# Substitutions in a minibinder against a cupin family protein

The target is a quercetin dioxygenase-like cupin family protein from Actinomycetes, possibly one domain of a longer chain.

Target sequence: MQKTSLTALARHELEHAQNSSSGRSAKTVFGGREHALRQTLIALREGVTMGDHESPGDATVHVLSGRIELTTADASWSGWNGDLIIVPDAIHNVRALEDSVLLLTVVKKA

Starting binder sequence: DLNYDFEAMSDEEKLAVLARAIAEDFGLTGLSEFDLEVVRRAMRRMKKKGIRDANSVYWFVMGWLIAYGDPGSPASQQQQQ

Predicted structure:
Amino acid sequence: MQKTSLTALARHELEHAQNSSSGRSAKTVFGGREHALRQTLIALREGVTMGDHESPGDATVHVLSGRIELTTADASWSGWNGDLIIVPDAIHNVRALEDSVLLLTVVKKA
Amino acid sequence: DLNYDFEAMSDEEKLAVLARAIAEDFGLTGLSEFDLEVVRRAMRRMKKKGIRDANSVYWFVMGWLIAYGDPGSPASQQQQQ
Repeated sequence: MQKTSLTALARHELEHAQNSSSGRSAKTVFGGREHALRQTLIALREGVTMGDHESPGDATVHVLSGRIELTTADASWSGWNGDLIIVPDAIHNVRALEDSVLLLTVVKKA
Repeated sequence: DLNYDFEAMSDEEKLAVLARAIAEDFGLTGLSEFDLEVVRRAMRRMKKKGIRDANSVYWFVMGWLIAYGDPGSPASQQQQQ
């Protein structure tokens, strides 16, 4: 049985993002070629934007800390710590309204 | 870090810059050959969709890598040093 402290990992990755020129940090929590499920922790400094893109599969964003805004052409949603955002099947961007850490869950499509 | 000249770069230069930026954000010294091929496939799709802005390109490619790659996994035969 394996366990990962998302709380500890989030603190570590946010620190990395705060000290990087990109304002970003990423860490694979679960995944690999043999798994359909992918979980990636992403830390973003305030003001960093995950630019327009679409998810290649079903996805959710769990806001572990901070506050973000997810925007499509037609709508926007806000999320803060504890919120789970269902990623729309559309081009979207994500803006960090403050220093934020997200757990991104994606299922690989065949 | 991506900069002002990204859009003017050759495809080979874009690949190198993106791979380095993604690896640094993952805390890796470089991407594995498996992950690099995922990046190449993502870049081909990105061009078909007309995505050119550096930030959007980065996250399009990163999203593809997250979904289809294996960044930071020992099982992918990646180089860690």

Everything said here about structure or binding strength is a computed prediction, not a laboratory measurement.

1. Here's the takeaway for D25Y/Y58Q: predicted binding deteriorated sharply. Both positions face the target's Arg24, Asp25 from the binder's second helix and Tyr58 from its fourth. In the starting design, Asp25 formed a salt bridge with Arg24 and a hydrogen bond to the target's Ser22. Tyr25 kept a hydrogen bond to Arg24 and the backbone pairing with Ala26, but lost the salt bridge and the Ser22 bond. Gln58 made only slight contact with Arg24, where Tyr58 had packed against it. Losing a negative charge beside an arginine probably mattered, though the pair was not separated. The template stayed as it was.

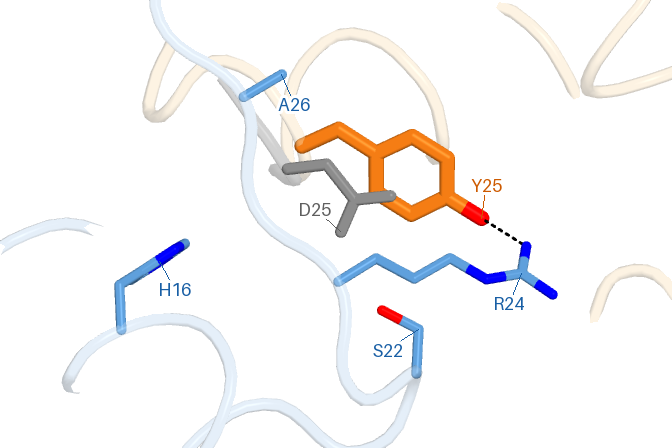
Close-up of D25Y, with the old side chain in gray, the new one in orange and the target's Ser22, Arg24 and Ala26 among the residues in blue. Dashes in these pictures mark polar contacts in a single prediction; the text counts only contacts that most of the models share.

2. The E24Q/D25I change seemed to hurt badly, as far as the prediction goes. These neighbors sit on the binder's second helix. Position 24 made only a slight contact with the target's His16, before and after. At position 25, isoleucine packed on Arg24, Ser25 and Ala26 of the target and kept the backbone pairing with Ala26, but the salt bridge to Arg24 and the hydrogen bond to Ser22 were gone. A likely reason is that a nonpolar side chain cannot replace a charged one next to arginine. The template was unchanged.

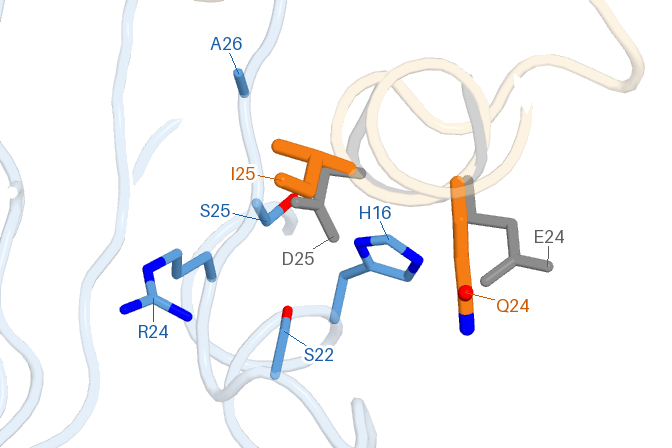
Close-up of E24Q and D25I, with the target's His16, Ser22, Arg24, Ser25 and Ala26.

3. Under D1K/K49R, predicted binding to the target was essentially unaffected. Residue 1, in the loop that begins the binder, had no steady contact with the target as either aspartate or lysine. Residue 49, on the third helix, made a salt bridge with the target's Glu54 as lysine, and arginine made the same one. Both side chains are positively charged, which probably explains why the swap was neutral. Neither substitution was carried forward.

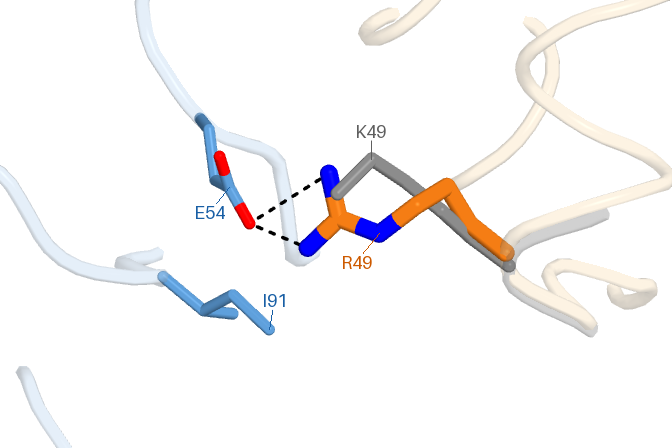
Close-up of K49R, with the target's Glu54 and Ile91.

4. Given K49L/Y68D, the variant was expected to roughly equal the template in binding the target. Leu49 could not form the salt bridge that Lys49 had made with the target's Glu54, and only slight contact remained. On the fourth helix, Tyr68 had packed on the target's Pro56 and Lys108, whereas Asp68 touched Arg38 and Lys108 only lightly. The lost contacts do not explain the level result. Perhaps neither side chain contributed much, but two opposing effects could also have canceled. The template stayed in place.

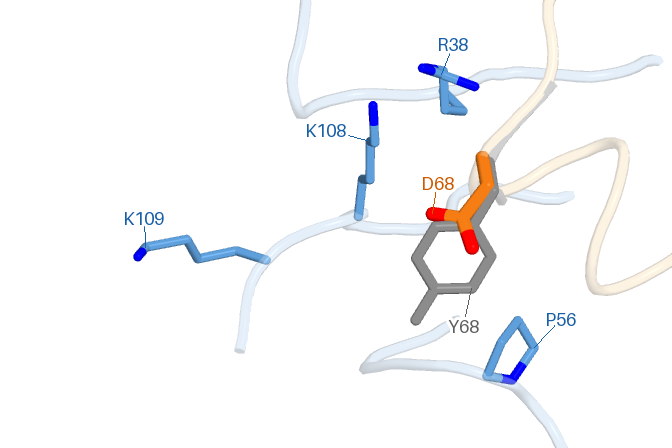
Close-up of Y68D, with the target's Arg38, Pro56, Lys108 and Lys109.

5. Here's the takeaway for F34M/S76R: predicted binding held about steady. Phe34, on the third helix, had packed on the target's Arg33, and methionine in its place made only slight contact. Ser76, in the short helix near the binder's end, had barely reached Arg33, and Arg76 found no steady partner on the target. An added positive charge had little to gain near an arginine, which is also positive. The template was kept.

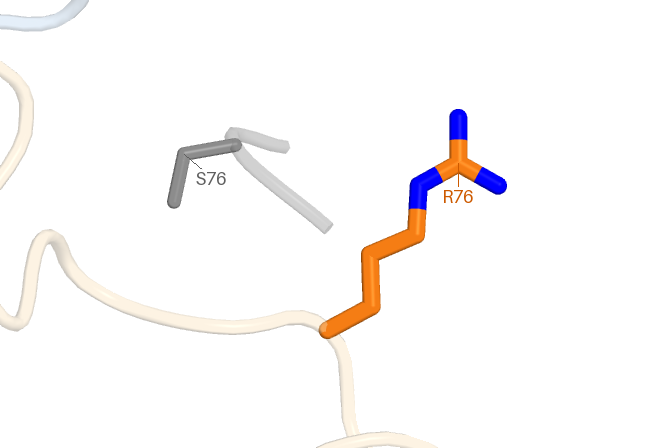
Close-up of S76R, with the old binder laid onto the new pose and no target residue close enough to be drawn.

6. The D25N/A67L change seemed to hurt badly, again by prediction. Asn25 replaced the aspartate that bridged to the target's Arg24, and Leu67 replaced a small alanine on the fourth helix. Ala67 had packed on the target's Pro56, while its backbone hydrogen-bonded to Arg38. The variant's placement on the target was too uncertain for its new contacts to be read. Asparagine resembles aspartate in size but has no charge, so it could not have kept the salt bridge. This trial alone could not show which substitution did the damage, and the template did not change.

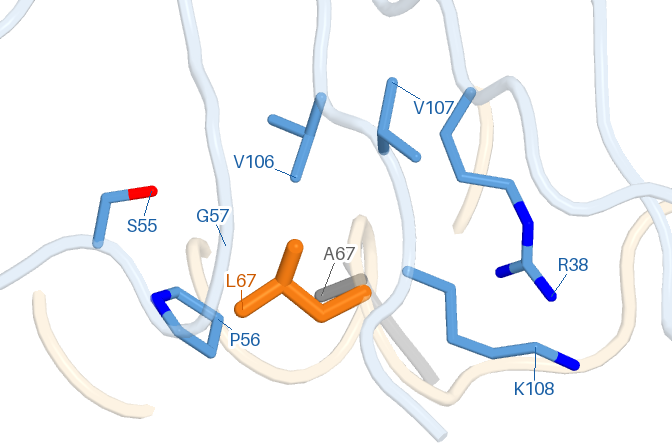
Close-up of A67L, with the variant laid onto the earlier design's pose and the target's Arg38, Pro56 and Lys108 among the residues shown.

7. Under E24T/W59T, predicted binding to the target was more or less unaffected. Thr24 touched the target's His16 as lightly as Glu24 had. Trp59, in the middle of the fourth helix, had packed on Arg24, Ile42, Leu44, Met50 and His53 of the target and hydrogen-bonded to the backbone of Thr49. The much smaller Thr59 packed on Met50, Gly51 and His53, and its hydrogen bond went to the backbone of Gly51 instead. That replacement bond may have offset part of the lost packing, but the contacts do not fully account for the result. The template remained the same.

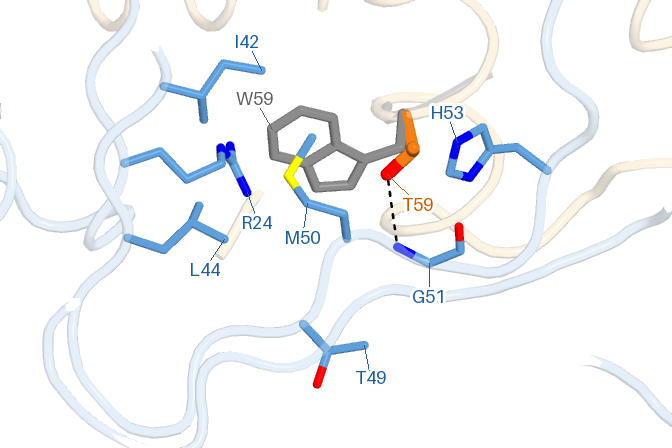
Close-up of W59T, with the target's Ile42, Leu44, Thr49, Met50, Gly51 and His53 among the residues shown.

8. Given E24Y/S56K, the variant was expected to fall short of the template in binding the target. Tyr24 made slight contact with His16 and Ser20 of the target. On the fourth helix, Ser56 had hydrogen-bonded to the backbone of the target's Asp52. Lys56 gave up that bond, but packed on Gly51 and Asp52 and formed a salt bridge with Asp52. Tyr58 of the binder also gained a hydrogen bond to Arg24. These contacts look like a gain on paper and do not explain the poorer prediction. The template was retained.

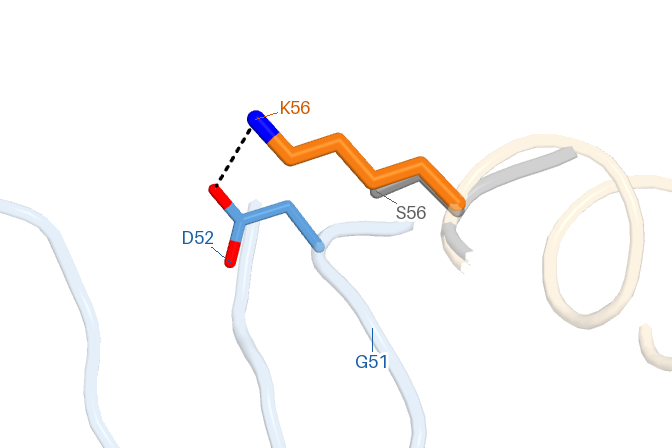
Close-up of S56K, with the target's Gly51 and Asp52.

9. Here's the takeaway for F26L/P71K: predicted binding deteriorated. Phe26, on the second helix, had packed on the target's Ala26, Lys27 and Thr40, but Leu26 packed only on Ala26. Lys71, in the loop after the fourth helix, kept the backbone hydrogen bond to Thr28 that Pro71 had made. Elsewhere, Trp59 lost its hydrogen bond to the backbone of Thr49, and Asp70 no longer packed on Gly32. Leucine's smaller, non-aromatic side chain may have covered too little of the target, although P71K was not tested separately. The template was not replaced.

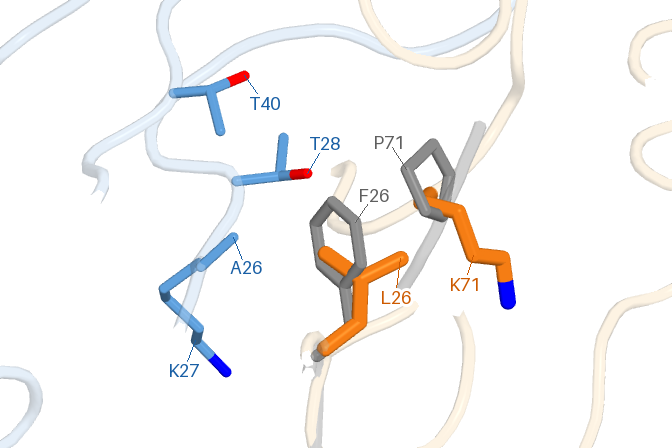
Close-up of F26L and P71K, with the target's Ala26, Lys27, Thr28 and Thr40.

10. The E24I/A67L change seemed to do next to nothing to predicted binding. Ile24 still only grazed the target's His16. Leu67 kept its backbone hydrogen bond to Arg38 and its packing on Pro56, and added packing on Lys108. Tyr68 lost its packing on Pro56, and Asp70 lost its packing on Gly32. The larger nonpolar side chain at 67 was evidently tolerated in this pairing, which makes D25N the likelier cause of the sharp drop when A67L accompanied it. The template still stood.

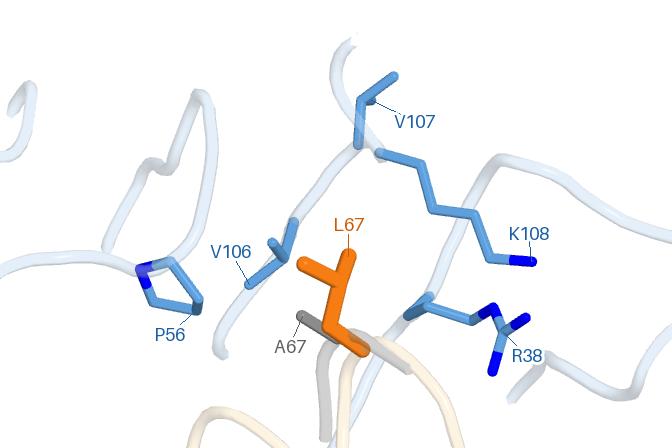
Close-up of A67L, with the target's Arg38, Pro56, Val106, Val107 and Lys108.

11. Under E24K/G63M, predicted binding to the target was better. Lys24 formed a hydrogen bond to the target's Ser21, where Glu24 had only brushed His16. On the fourth helix, Gly63 had made slight contact with Pro56, while Met63 packed on His53, Pro56 and Leu104. Trp59 lost its packing on His53. Glycine has no side chain to offer, so methionine's nonpolar bulk probably helped, but the two substitutions were not separated. Both were carried forward, and this variant became the new template.

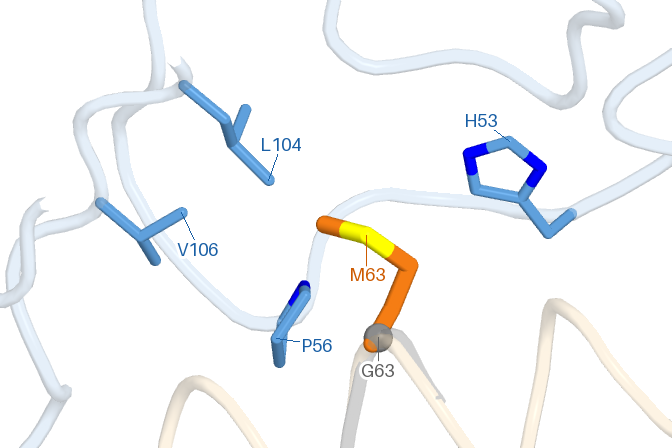
Close-up of G63M, with the target's His53, Pro56, Leu104 and Val106.

12. Given A67R/Y68F, the variant was expected to come out about equal to the new template in binding the target. Arg67 kept the backbone hydrogen bond to Arg38 and the packing on Pro56, and also packed on Val106. Phe68 packed on the target's Lys108 just as Tyr68 had. Phenylalanine keeps tyrosine's aromatic ring and drops only the hydroxyl, which fits the unchanged contact. The template from the previous trial stayed.

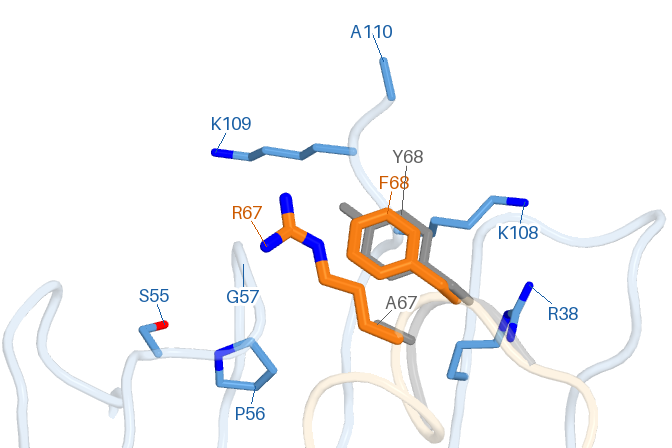
Close-up of A67R and Y68F, with the target's Arg38, Pro56 and Lys108 among the residues shown.

13. Here's the takeaway for W59V/I66V: predicted binding deteriorated. Trp59 had packed on Arg24, Ile42, Leu44 and Met50 of the target, and Val59 reached only Met50 and His53. One turn or so further along the same helix, Val66 kept its backbone hydrogen bond to Arg38 and its packing on Thr40, but lost Ile66's packing on Leu104. Both replacements are smaller nonpolar side chains, so reduced coverage of the target is a reasonable explanation, with the shares of each unknown. The template was not altered.

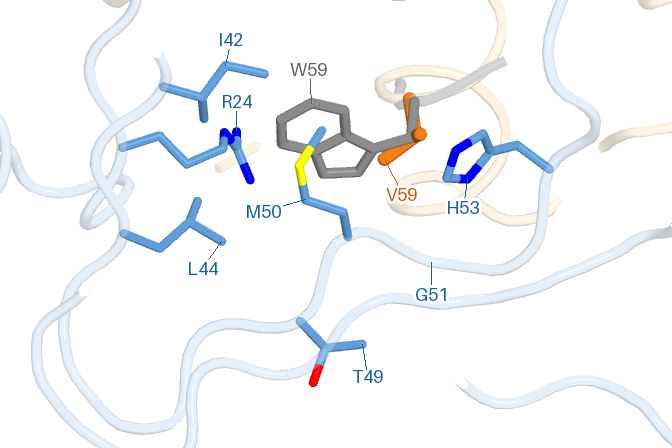
Close-up of W59V, with the target's Arg24, Ile42, Leu44, Met50 and His53 among the residues shown.

14. The F34A/W59Y change seemed to hurt, according to the prediction. Ala34 made only slight contact with the target's Arg33, on which Phe34 had packed. Tyr59 packed on Arg24, Met50 and His53, but not on Ile42 or Leu44 as tryptophan had. Asp35 of the binder gained a salt bridge with Arg33, while Ile66 lost its packing on Leu104. Tyrosine is aromatic but smaller and more polar than tryptophan, which may suit the nonpolar Ile42 and Leu44 less well. The two substitutions remained entangled, and the template was kept.

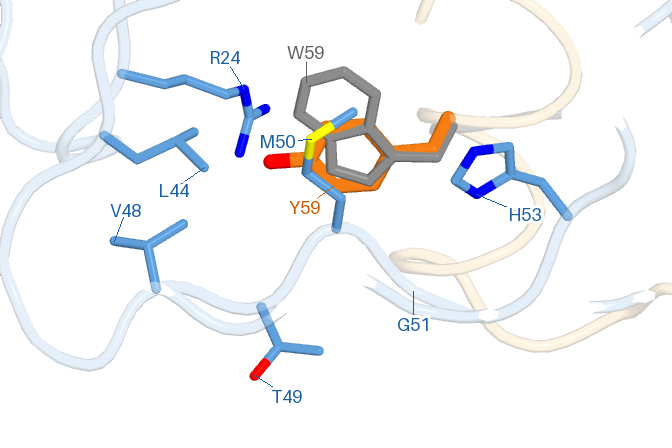
Close-up of W59Y, with the target's Arg24, Leu44, Met50 and His53 among the residues shown.

15. Under F26Y/M63I, predicted binding to the target was much the same. Tyr26 packed on the target's Ala26 and Lys27 but no longer on Thr40. Ile63 packed on His53 alone, without the contacts to Pro56 and Leu104 that Met63 had made. Each replacement preserved the general character of the side chain, aromatic at 26 and nonpolar at 63, which may be why the losses cost little. Neither was carried forward.

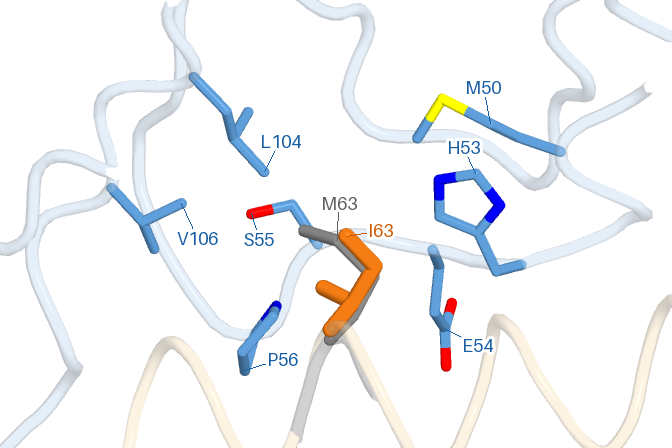
Close-up of M63I, with the target's His53, Pro56 and Leu104 among the residues shown.

16. Given F60Q/D70E, the variant was expected to surpass the template in binding the target. On the fourth helix, Phe60 had only touched His53, whereas Gln60 packed on it and hydrogen-bonded to the backbone of Glu54. In the following loop, Asp70 had packed on Gly32. Glu70 instead packed on Arg33, formed a salt bridge with it and hydrogen-bonded to its backbone. The longer acidic side chain probably helped by pairing with a positive charge, but the contribution of each substitution is unresolved. Both were adopted.

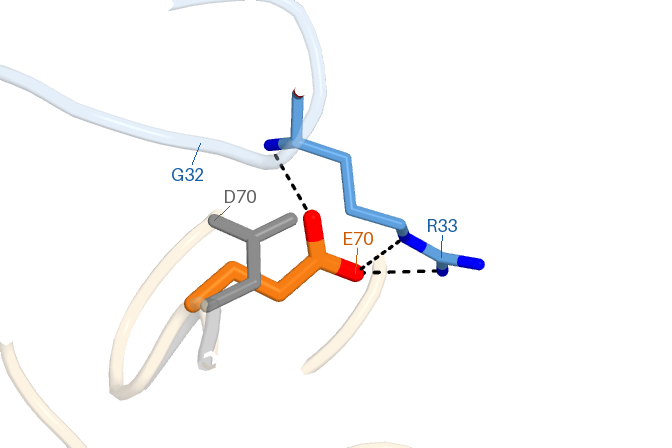
Close-up of D70E, with the target's Gly32 and Arg33.

This last variant was the best design overall, and it was predicted to bind better than the starting design. It carries E24K, F60Q, G63M and D70E.

Final binder sequence: DLNYDFEAMSDEEKLAVLARAIAKDFGLTGLSEFDLEVVRRAMRRMKKKGIRDANSVYWQVMMWLIAYGEPGSPASQQQQQ

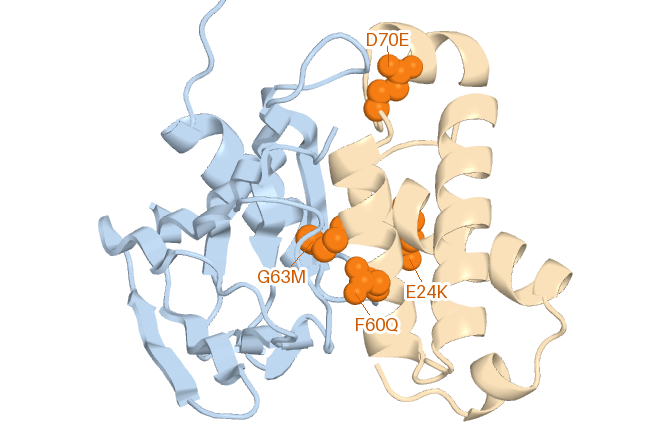
The whole final complex, with the target in pale blue, the binder in pale orange and the side chains that differ from the start as orange spheres.

What this target wants from a binder, as far as the predictions go, begins with an acidic residue facing Arg24. Asp25 filled that role, and tyrosine, isoleucine and asparagine all came with sharp losses. Each had a companion substitution, but the pattern is the most consistent in the run.

The fourth helix carries much of the remaining interface. The predictions lean toward tryptophan at 59, against Ile42, Leu44 and Met50: valine and tyrosine appeared in weaker variants, although threonine held level in the original template. Position 63 favors a nonpolar side chain near His53, with methionine in an improved pair and isoleucine tolerated. Gln60 and Glu70 arrived together, so polar contact near Glu54 and negative charge beside Arg33 are both promising but not individually proven. The same caution applies to Lys24, which arrived with Met63.

On the second helix, an aromatic residue at 26 looks preferable, since tyrosine was tolerated while leucine appeared in a weaker pair. Serine at 56 is the safer choice over lysine, though that evidence is also confounded.

Other positions seem more forgiving. Residue 49 accepted arginine or leucine, 67 accepted leucine or arginine, and 68 accepted aspartate or phenylalanine. Position 34 accepted methionine, but alanine there was part of a weaker pair. The backbone hydrogen bonds to Arg38 from residues 66 and 67 survived every side-chain change whose contacts could be read.

The predictions therefore favor keeping acidic groups near Arg24 and Arg33, and broad nonpolar or aromatic surfaces over the target's nonpolar patch. They advise against neutralizing position 25, against trimming large side chains at 26 and 59 without a compensating contact, and against assuming that an extra salt bridge, like the one Lys56 made, will improve binding.